# Replacements in a minibinder against Dokdonella TonB

The target is the energy transducer TonB from Dokdonella.

Target sequence: MKRLAFPLLALTVTTAAFAQSTLPPRVVAADKLAQFWAMDVSSIQADAPNYGKNVHQPGCATVSFVVEKNGGTSTIKVQKVEPAGDLAKVAASAAANLRFEPTVSNSGRERVFSWLIFPFNLPADPAERTAVMQRCAVARLDWNDH

Starting minibinder sequence: MKIKDGRLRFRYDPKTKKLYVYFRTKDGEIIPVEFNLDTDTISADSPENEDTEETFVERPEPTVDRIKDLFKKNGISIQSLFIFLSLLSYLLA

Predicted complex (target, then binder):
Amino acid sequence: MKRLAFPLLALTVTTAAFAQSTLPPRVVAADKLAQFWAMDVSSIQADAPNYGKNVHQPGCATVSFVVEKNGGTSTIKVQKVEPAGDLAKVAASAAANLRFEPTVSNSGRERVFSWLIFPFNLPADPAERTAVMQRCAVARLDWNDH
Amino acid sequence: MKIKDGRLRFRYDPKTKKLYVYFRTKDGEIIPVEFNLDTDTISADSPENEDTEETFVERPEPTVDRIKDLFKKNGISIQSLFIFLSLLSYLLA
Repeated sequence: MKRLAFPLLALTVTTAAFAQSTLPPRVVAADKLAQFWAMDVSSIQADAPNYGKNVHQPGCATVSFVVEKNGGTSTIKVQKVEPAGDLAKVAASAAANLRFEPTVSNSGRERVFSWLIFPFNLPADPAERTAVMQRCAVARLDWNDH
Repeated sequence: MKIKDGRLRFRYDPKTKKLYVYFRTKDGEIIPVEFNLDTDTISADSPENEDTEETFVERPEPTVDRIKDLFKKNGISIQSLFIFLSLLSYLLA
């Protein structure tokens, strides 16, 4: 038997380093995201198809993402799109381009899992705009070990 | 900048309040079309509200016609501009 008990040492140092690199993000609802991460409005951009399925219809998409420590986004997923079609790709592009700055209450740059509703082609009437946005409402999303 | 055929790139500059729309021409060039969101124009939305408009800045007719011609020549639907405008307005509010 090697007295090294270095199997005990191998239990400790290297394993701890791996665990820190995979910590799950905090789940933060859309209305609380700005408490942790402020959107950089200069990062609002998107690629869109000129033609595609339903791209000129009033619509919306809900996209979930992780705000990473560097303020960029990752783990982009379109959770809902109304109507079905290529507006989902526009929303995914917009979410992927977003950049955030940490707020004062988030000086530690904590990773956050959140979601936003991205509207498209909204009608002029406020009640109709609200109706379109409501089609993409989702229940609170959970982080399921992504 | 890489823009695939049949794709548009939308970008907003908050310092100048300009919207840029990029597309690839049939000749393979990438052309920006620039819109100034800081200026109000009566011809943009509602001509019947002339007595309530504080601004008399009119959009130059040659510029509007040139944009329509540029879009038509390159197979770009003018309606594609509206894809981004709702998104931009919502995120800025």

All structures and outcomes here are computed predictions, and none has been tested by experiment.

## Candidate 1: F10L

F10, in the binder's first strand, shares a backbone hydrogen bond with target A46 and rests against A48. Against the target, the F10L variant is predicted to perform far worse than the current lead, which is the starting design. The complex has no reliable modelled arrangement. Leucine can form the same backbone bond, so the loss may reflect the missing bulk of the ring.

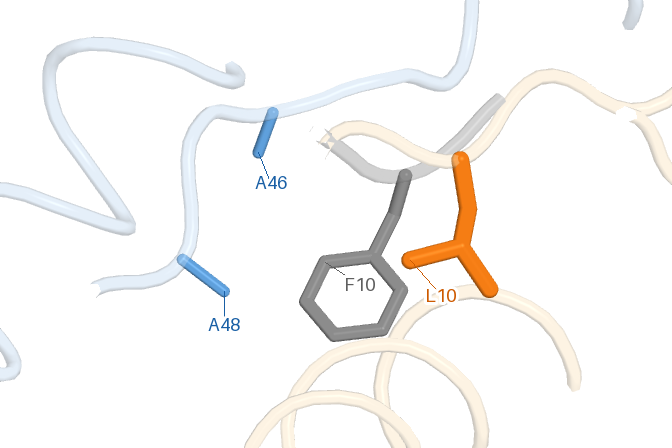
F10L beside target A46 and A48, with the old side chain in gray, the new one in orange and target residues in blue. Only one of the repeated predictions is pictured each time, with dashes for its possible hydrogen bonds; the discussion ignores those that don't recur across predictions.

## Candidate 2: F10N

The same phenylalanine, next to target A46 and A48, becomes asparagine. Predicted engagement of the target wanes sharply, and the binder's placement is uncertain. Since both a nonpolar and a polar substitute fail, the size or shape of the ring may matter more than hydrophobicity alone.

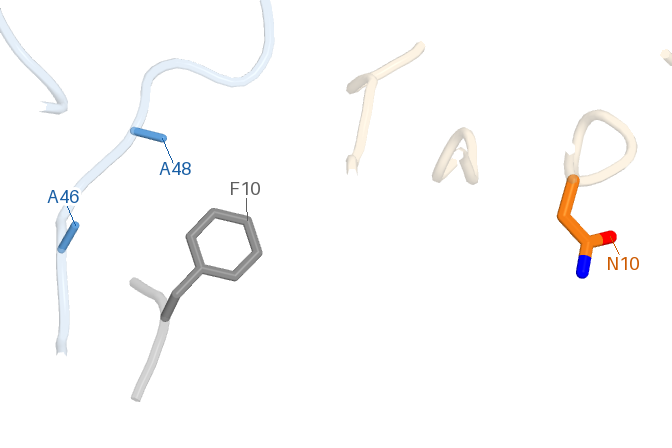
F10N overlaid on the current lead's pose, near target A46 and A48.

## Candidate 3: G75K

Binder G75 lies in a loop and hydrogen bonds through its backbone to target N50 and Y51. Versus the current lead, G75K is predicted to be much the weaker binder. No dependable complex emerges. Glycine allows backbone angles that other residues resist, and this loop may need that freedom.

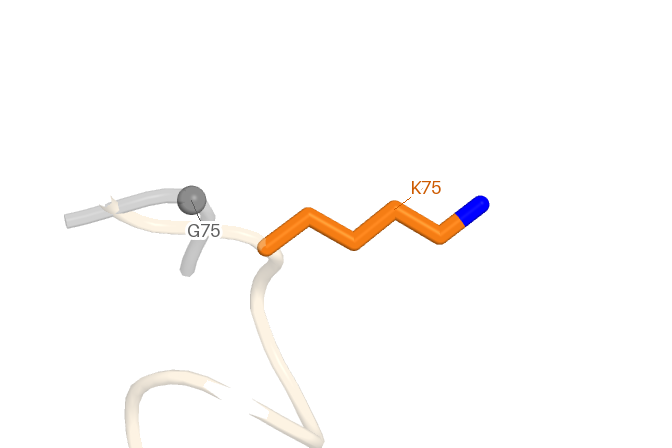
G75K overlaid on the current lead's pose, with no target residue near enough to draw.

## Candidate 4: L8V

L8, in the binder's first strand, pairs its backbone with target A48 and leans on N50. With the L8V replacement, the binder is expected to bind far less strongly, and its position cannot be established. Valine suits strands, but it is shorter than leucine and may not reach the target loop holding N50.

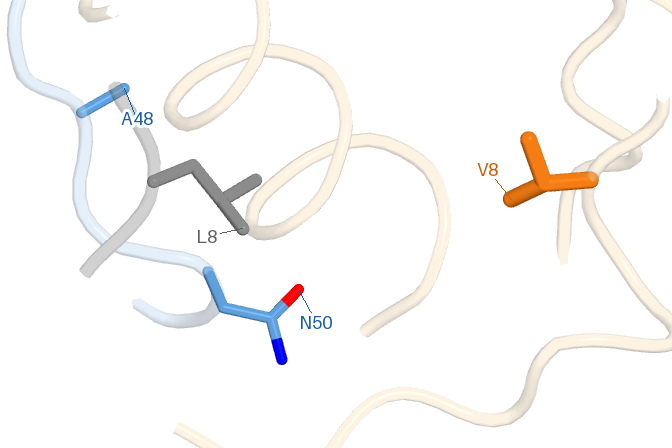
L8V overlaid on the current lead's pose, near target A48 and N50.

## Candidate 5: R9L and I83V

Binder R9 lies against target D47 and forms a salt bridge with it. I83, in the binder's second helix, nestles among target A48, V55, H56, V90 and F120, with a backbone hydrogen bond to N121. The variant carrying R9L and I83V is predicted to perform far worse than the current lead, and no trustworthy interface is obtained. One replacement removes a charge pair and the other shrinks a closely surrounded side chain, so either could be responsible.

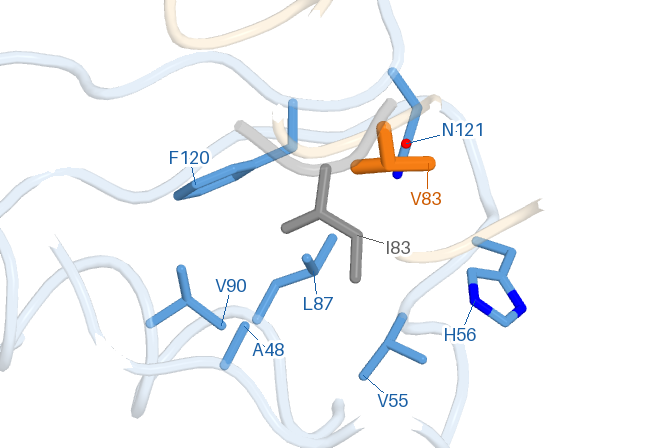
I83V overlaid on the current lead's pose, among target A48, V55, H56, L87, V90, F120 and N121.

## Candidate 6: R7I and S86D

R7, in the binder's first strand, touches target A48 and sits near the like charge of target K89. Binder S86, in the second helix, contacts target F120 and L122 and hydrogen bonds to the backbone of N121 and L122. With R7I and S86D together, computed engagement falls steeply and the binding geometry is unresolved. Aspartate may be a poor substitute for a small hydroxyl between nonpolar neighbors, although the two effects cannot be separated.

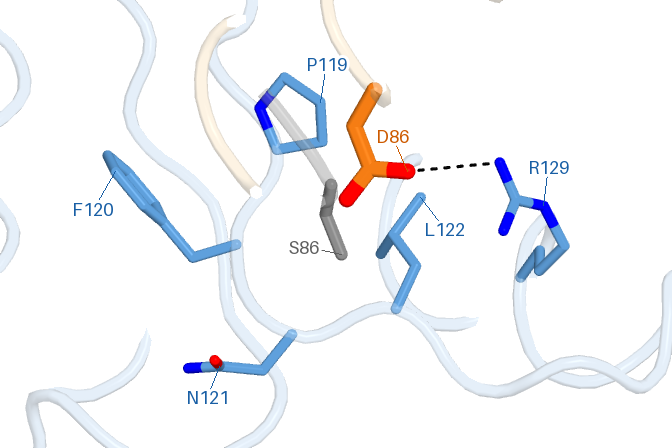
S86D near target P119, F120, N121, L122 and R129.

## Candidate 7: R7I and Y90L

Here the replacement of binder R7, beside target A48, accompanies that of Y90, a second-helix residue lying on target P119 and M133. This variant is predicted to be a much weaker binder than the current lead. The model cannot place it with confidence. Aromatic rings pack well against proline and methionine, and leucine may cover them less well, but R7I could also contribute.

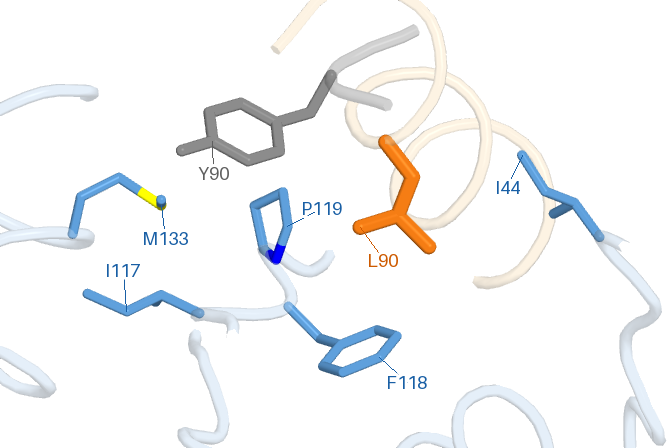
Y90L near target I44, I117, F118, P119 and M133.

## Candidate 8: G75A

The binder's loop glycine, whose backbone bonds to target N50 and Y51, becomes alanine. The resulting design is expected to bind far less strongly, and it finds no well-defined position. Even a methyl group fares as poorly as lysine, which suggests a constraint on backbone shape more than on charge.

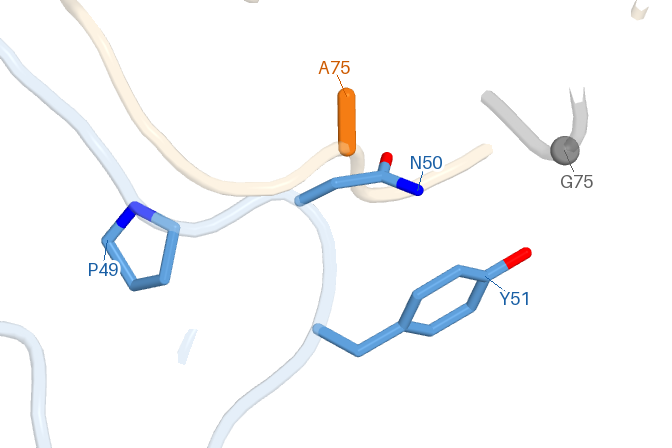
G75A overlaid on the current lead's pose, near target P49, N50 and Y51.

## Candidate 9: S86V

Binder S86, which hydrogen bonds to the backbone of target N121 and L122, is replaced by valine. The variant is predicted to perform far worse than the current lead, leaving its contacts undetermined. Valine lacks the hydroxyl and adds a branch. This result and the one involving aspartate are both consistent with a site that prefers a small, neutral hydrogen-bonding group.

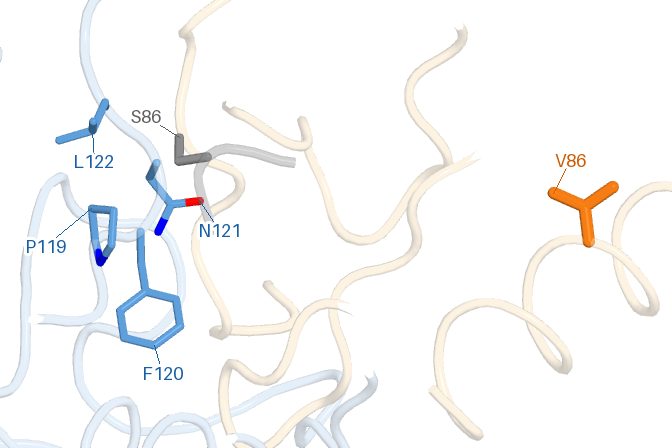
S86V overlaid on the current lead's pose, near target P119, F120, N121 and L122.

## Candidate 10: G75K and L87I

G75K, in the binder loop facing target N50 and Y51, is combined with L87I in the second helix. Binder L87 presses against target F118 and F120 and shares a backbone hydrogen bond with P119. Modelled engagement drops heavily, with no credible bound structure. G75K produces such a loss alone, so little can be concluded about isoleucine beyond its failure to compensate.

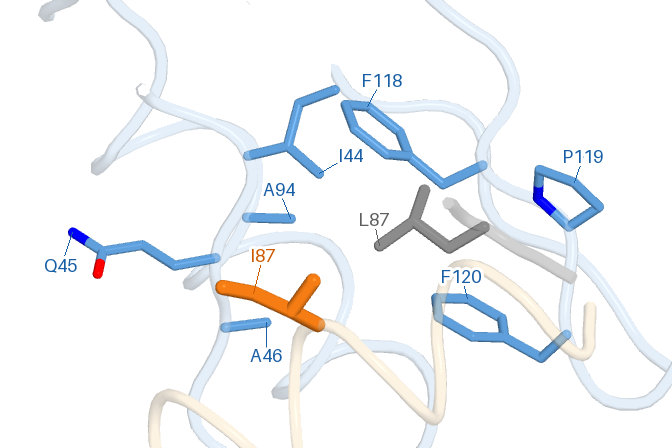
L87I overlaid on the current lead's pose, near target I44, Q45, A46, A94, F118, P119 and F120.

## Candidate 11: R7K

Binder R7, against target A48 and close to target K89, becomes lysine. Versus the current lead, R7K is predicted to be a far weaker binder, and its docking is uncertain. Lysine preserves any repulsion from K89, but so does arginine, and the known contacts do not explain so large a loss.

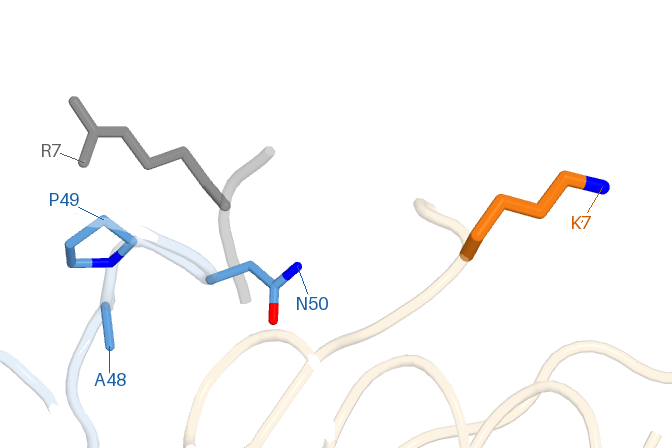
R7K overlaid on the current lead's pose, near target A48, P49 and N50.

## Candidate 12: L92F

L92, near the end of the binder's second helix, touches target V41. With phenylalanine there, the binder is expected to bind much less strongly. No convincing complex is found. Both side chains are nonpolar, so the larger, more rigid ring may simply fit this spot poorly.

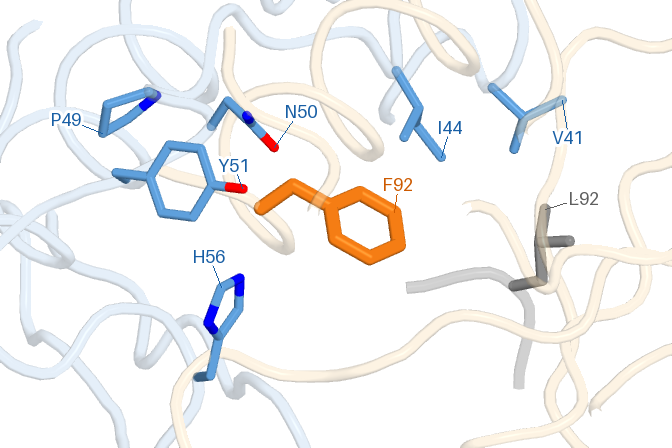
L92F overlaid on the current lead's pose, with target V41, I44, P49, N50, Y51 and H56.

## Candidate 13: R9Y

Tyrosine replaces binder R9, the salt-bridge partner of target D47. The R9Y variant is predicted to perform far worse than the current lead, with no settled orientation on the target. Tyrosine can donate a hydrogen bond, but it lacks the positive charge that probably makes arginine suitable opposite an aspartate.

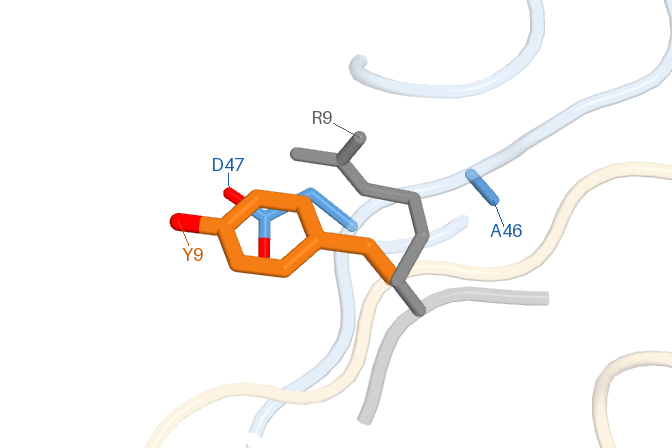
R9Y near target A46 and D47.

## Candidate 14: F10L and V21P

F10L, next to target A46 and A48, is paired with V21P in the binder's second strand, where valine has no lasting contact with the target. Predicted engagement declines drastically, and the interface cannot be read reliably. F10L alone is enough for this result. Proline has no backbone amide hydrogen and might also disrupt the binder's sheet, but that effect is not isolated.

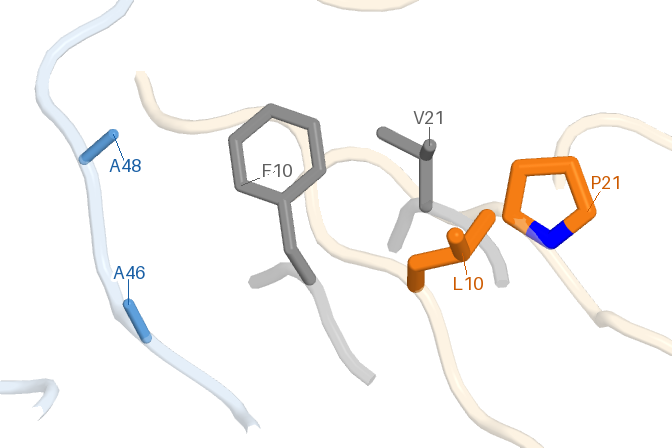
The F10L and V21P variant overlaid on the current lead's pose, near target A46 and A48.

## Candidate 15: R9L

Binder R9, paired with target D47, now becomes leucine with no accompanying replacement. This variant is predicted to be much weaker than the current lead, and its bound position is doubtful. Leucine and tyrosine both remove the charge, which points to the salt bridge as the likely requirement. The result also means that the earlier loss with R9L and I83V cannot be assigned to I83V.

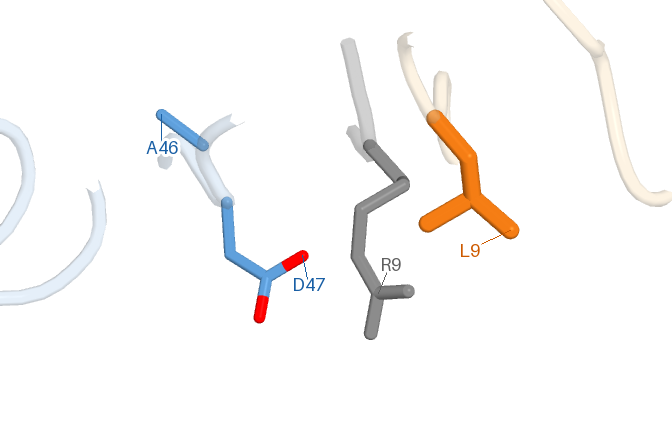
R9L overlaid on the current lead's pose, near target A46 and D47.

## Candidate 16: L8K

Lysine replaces binder L8, which bonds to the backbone of target A48 and rests on N50. The design is expected to bind far less strongly, again without a dependable structure. Lysine has the length that valine lacks, but it is charged and flexible, so the position may need both reach and nonpolar bulk. The uniformly severe losses so far also suggest that the starting complex is only marginally favored, which limits what any one of them reveals.

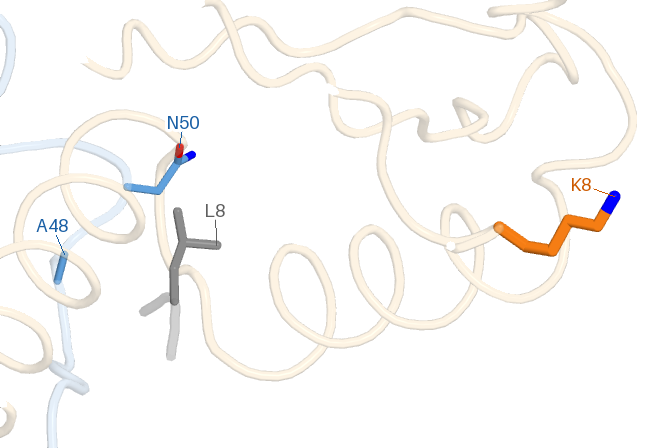
L8K overlaid on the current lead's pose, near target A48 and N50.

## Candidate 17: S89E

S89, in the binder's second helix, makes no consistent contact with the target. The S89E variant is predicted to perform better than the current lead and takes its place.

The new glutamate forms a salt bridge with target R129. The likely reason for the gain is that a longer, acidic side chain reaches a positive charge that serine leaves unused, without sacrificing an interface side chain. Other contacts shift as well. Binder G6 gains a backbone hydrogen bond with target Y51, L8 settles against Y51, and Y12 packs against I44. Meanwhile binder F10 loses its contact with A48, and G75 loses its bonds to N50 and Y51.

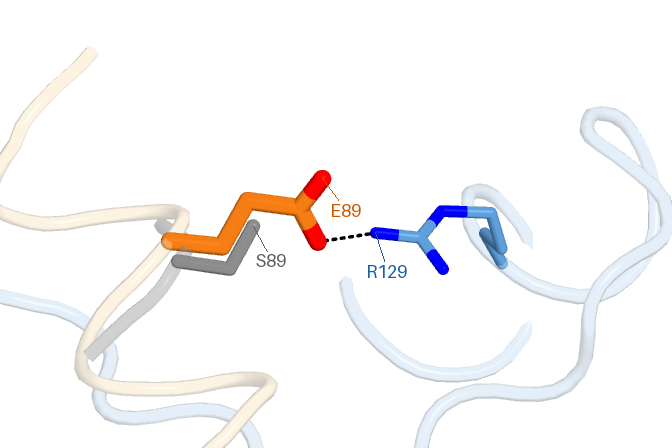
S89E beside target R129.

## Candidate 18: L8V

In the current lead, which carries S89E, binder L8 pairs its backbone with target A48 and lies against Y51. With L8V added, predicted engagement wanes, and the replacement is not kept.

Valine retains the backbone bond but loses the side-chain contact with Y51. Binder G6 and R24 also lose hydrogen bonds to Y51, and Y12 no longer packs against I44. The return of F10 to target A48 and new backbone bonds from G75 and S77 to N50 apparently do not compensate. This supports the inference that valine is too short to hold the target loop. The loss is milder than in the starting design, perhaps because E89 helps keep the complex together.

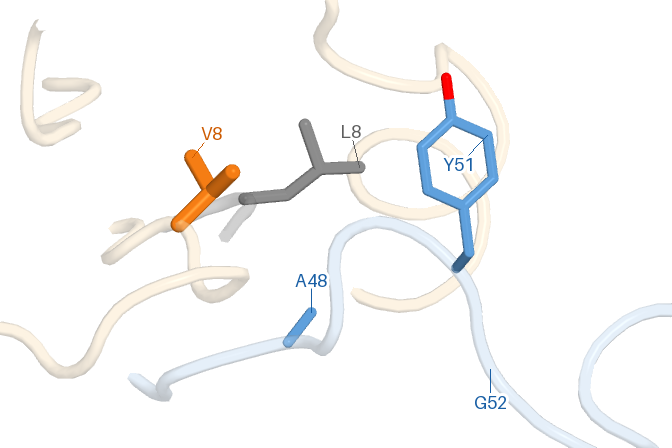
L8V near target A48, Y51 and G52.

## Candidate 19: R7I and N36D

In the current lead, binder R7 only grazes target D47, A48 and Y51, while N36, in the binder's third strand, has no regular target contact. Versus the current lead, the variant with R7I and N36D is predicted to be the stronger binder, and both replacements are carried forward.

I7 packs against target D47 and P49, whereas D36 stays out of the interface. Contacts along the target loop move from Y51 toward N50. Binder L8 and I76 rest on N50 and G75 hydrogen bonds to it, while G6 and L8 release Y51 and Y12 stops packing against I44. Isoleucine favors strands and offers the proline a nonpolar surface, which plausibly helps. However, neither replacement is tested alone, and R7I also appears in two earlier losses, with other partners and without E89, so it cannot be given the credit.

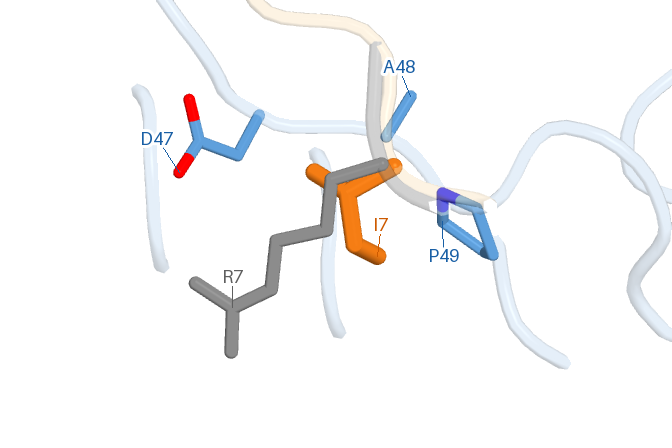
R7I near target D47, A48 and P49.

## The resulting design

The best design overall carries R7I, N36D and S89E. It is predicted to perform far better than the starting design, and its interface is modelled with confidence.

Final minibinder sequence: MKIKDGILRFRYDPKTKKLYVYFRTKDGEIIPVEFDLDTDTISADSPENEDTEETFVERPEPTVDRIKDLFKKNGISIQSLFIFLSLLEYLLA

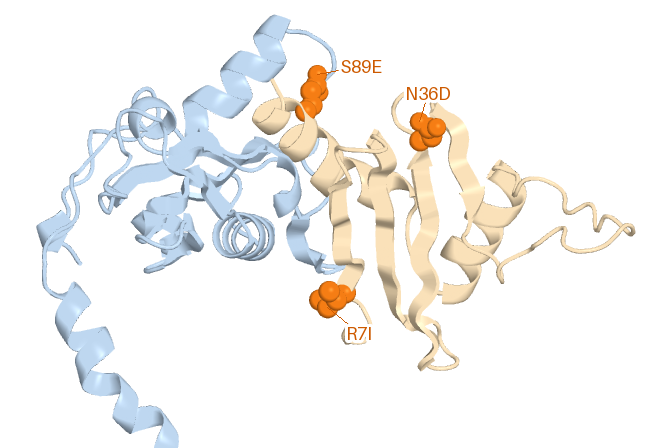
The whole final complex, with the target in pale blue, the binder in pale orange and the side chains that differ from the start as orange spheres.

## What the predictions favor against TonB

The predictions favor a binder strand running along the target from I44 to N50, held by backbone hydrogen bonds from binder G6, L8, F10 and Y12. On this strand they favor leucine at position 8 to reach the target loop, arginine at 9 opposite target D47, and phenylalanine at 10 beside A48. Isoleucine at 7, against target P49, is part of the best combination. In the nearby binder loop, glycine is preferred at 75.

The binder's second helix supplies most of the nonpolar contact. I83 sits among target A48, V55, H56, V90 and F120. Binder F84, L87, L88, L91 and L92 cover a surface that includes target M39, V41, I44, F118 and F120, and Y90 lies on P119 and M133. Support for these side chains comes mainly from the modelled structure, since only position 92 is varied alone. The helix also places polar groups where the target can answer them: binder S80 bonds to N50 and H56, S86 to the backbone of N121 and L122, and E89 to R129. That glutamate is the one replacement shown to improve the prediction by itself.

The predictions disfavor shortening or charging binder position 8, neutralizing 9, removing the ring at 10, adding a side chain at 75, exchanging the hydroxyl at 86 for a nonpolar branch, and enlarging 92 to phenylalanine. Lysine at 7 is also disfavored, for unclear reasons. Most of these cautions come from a starting design that appears fragile, and they may be less severe in an improved one.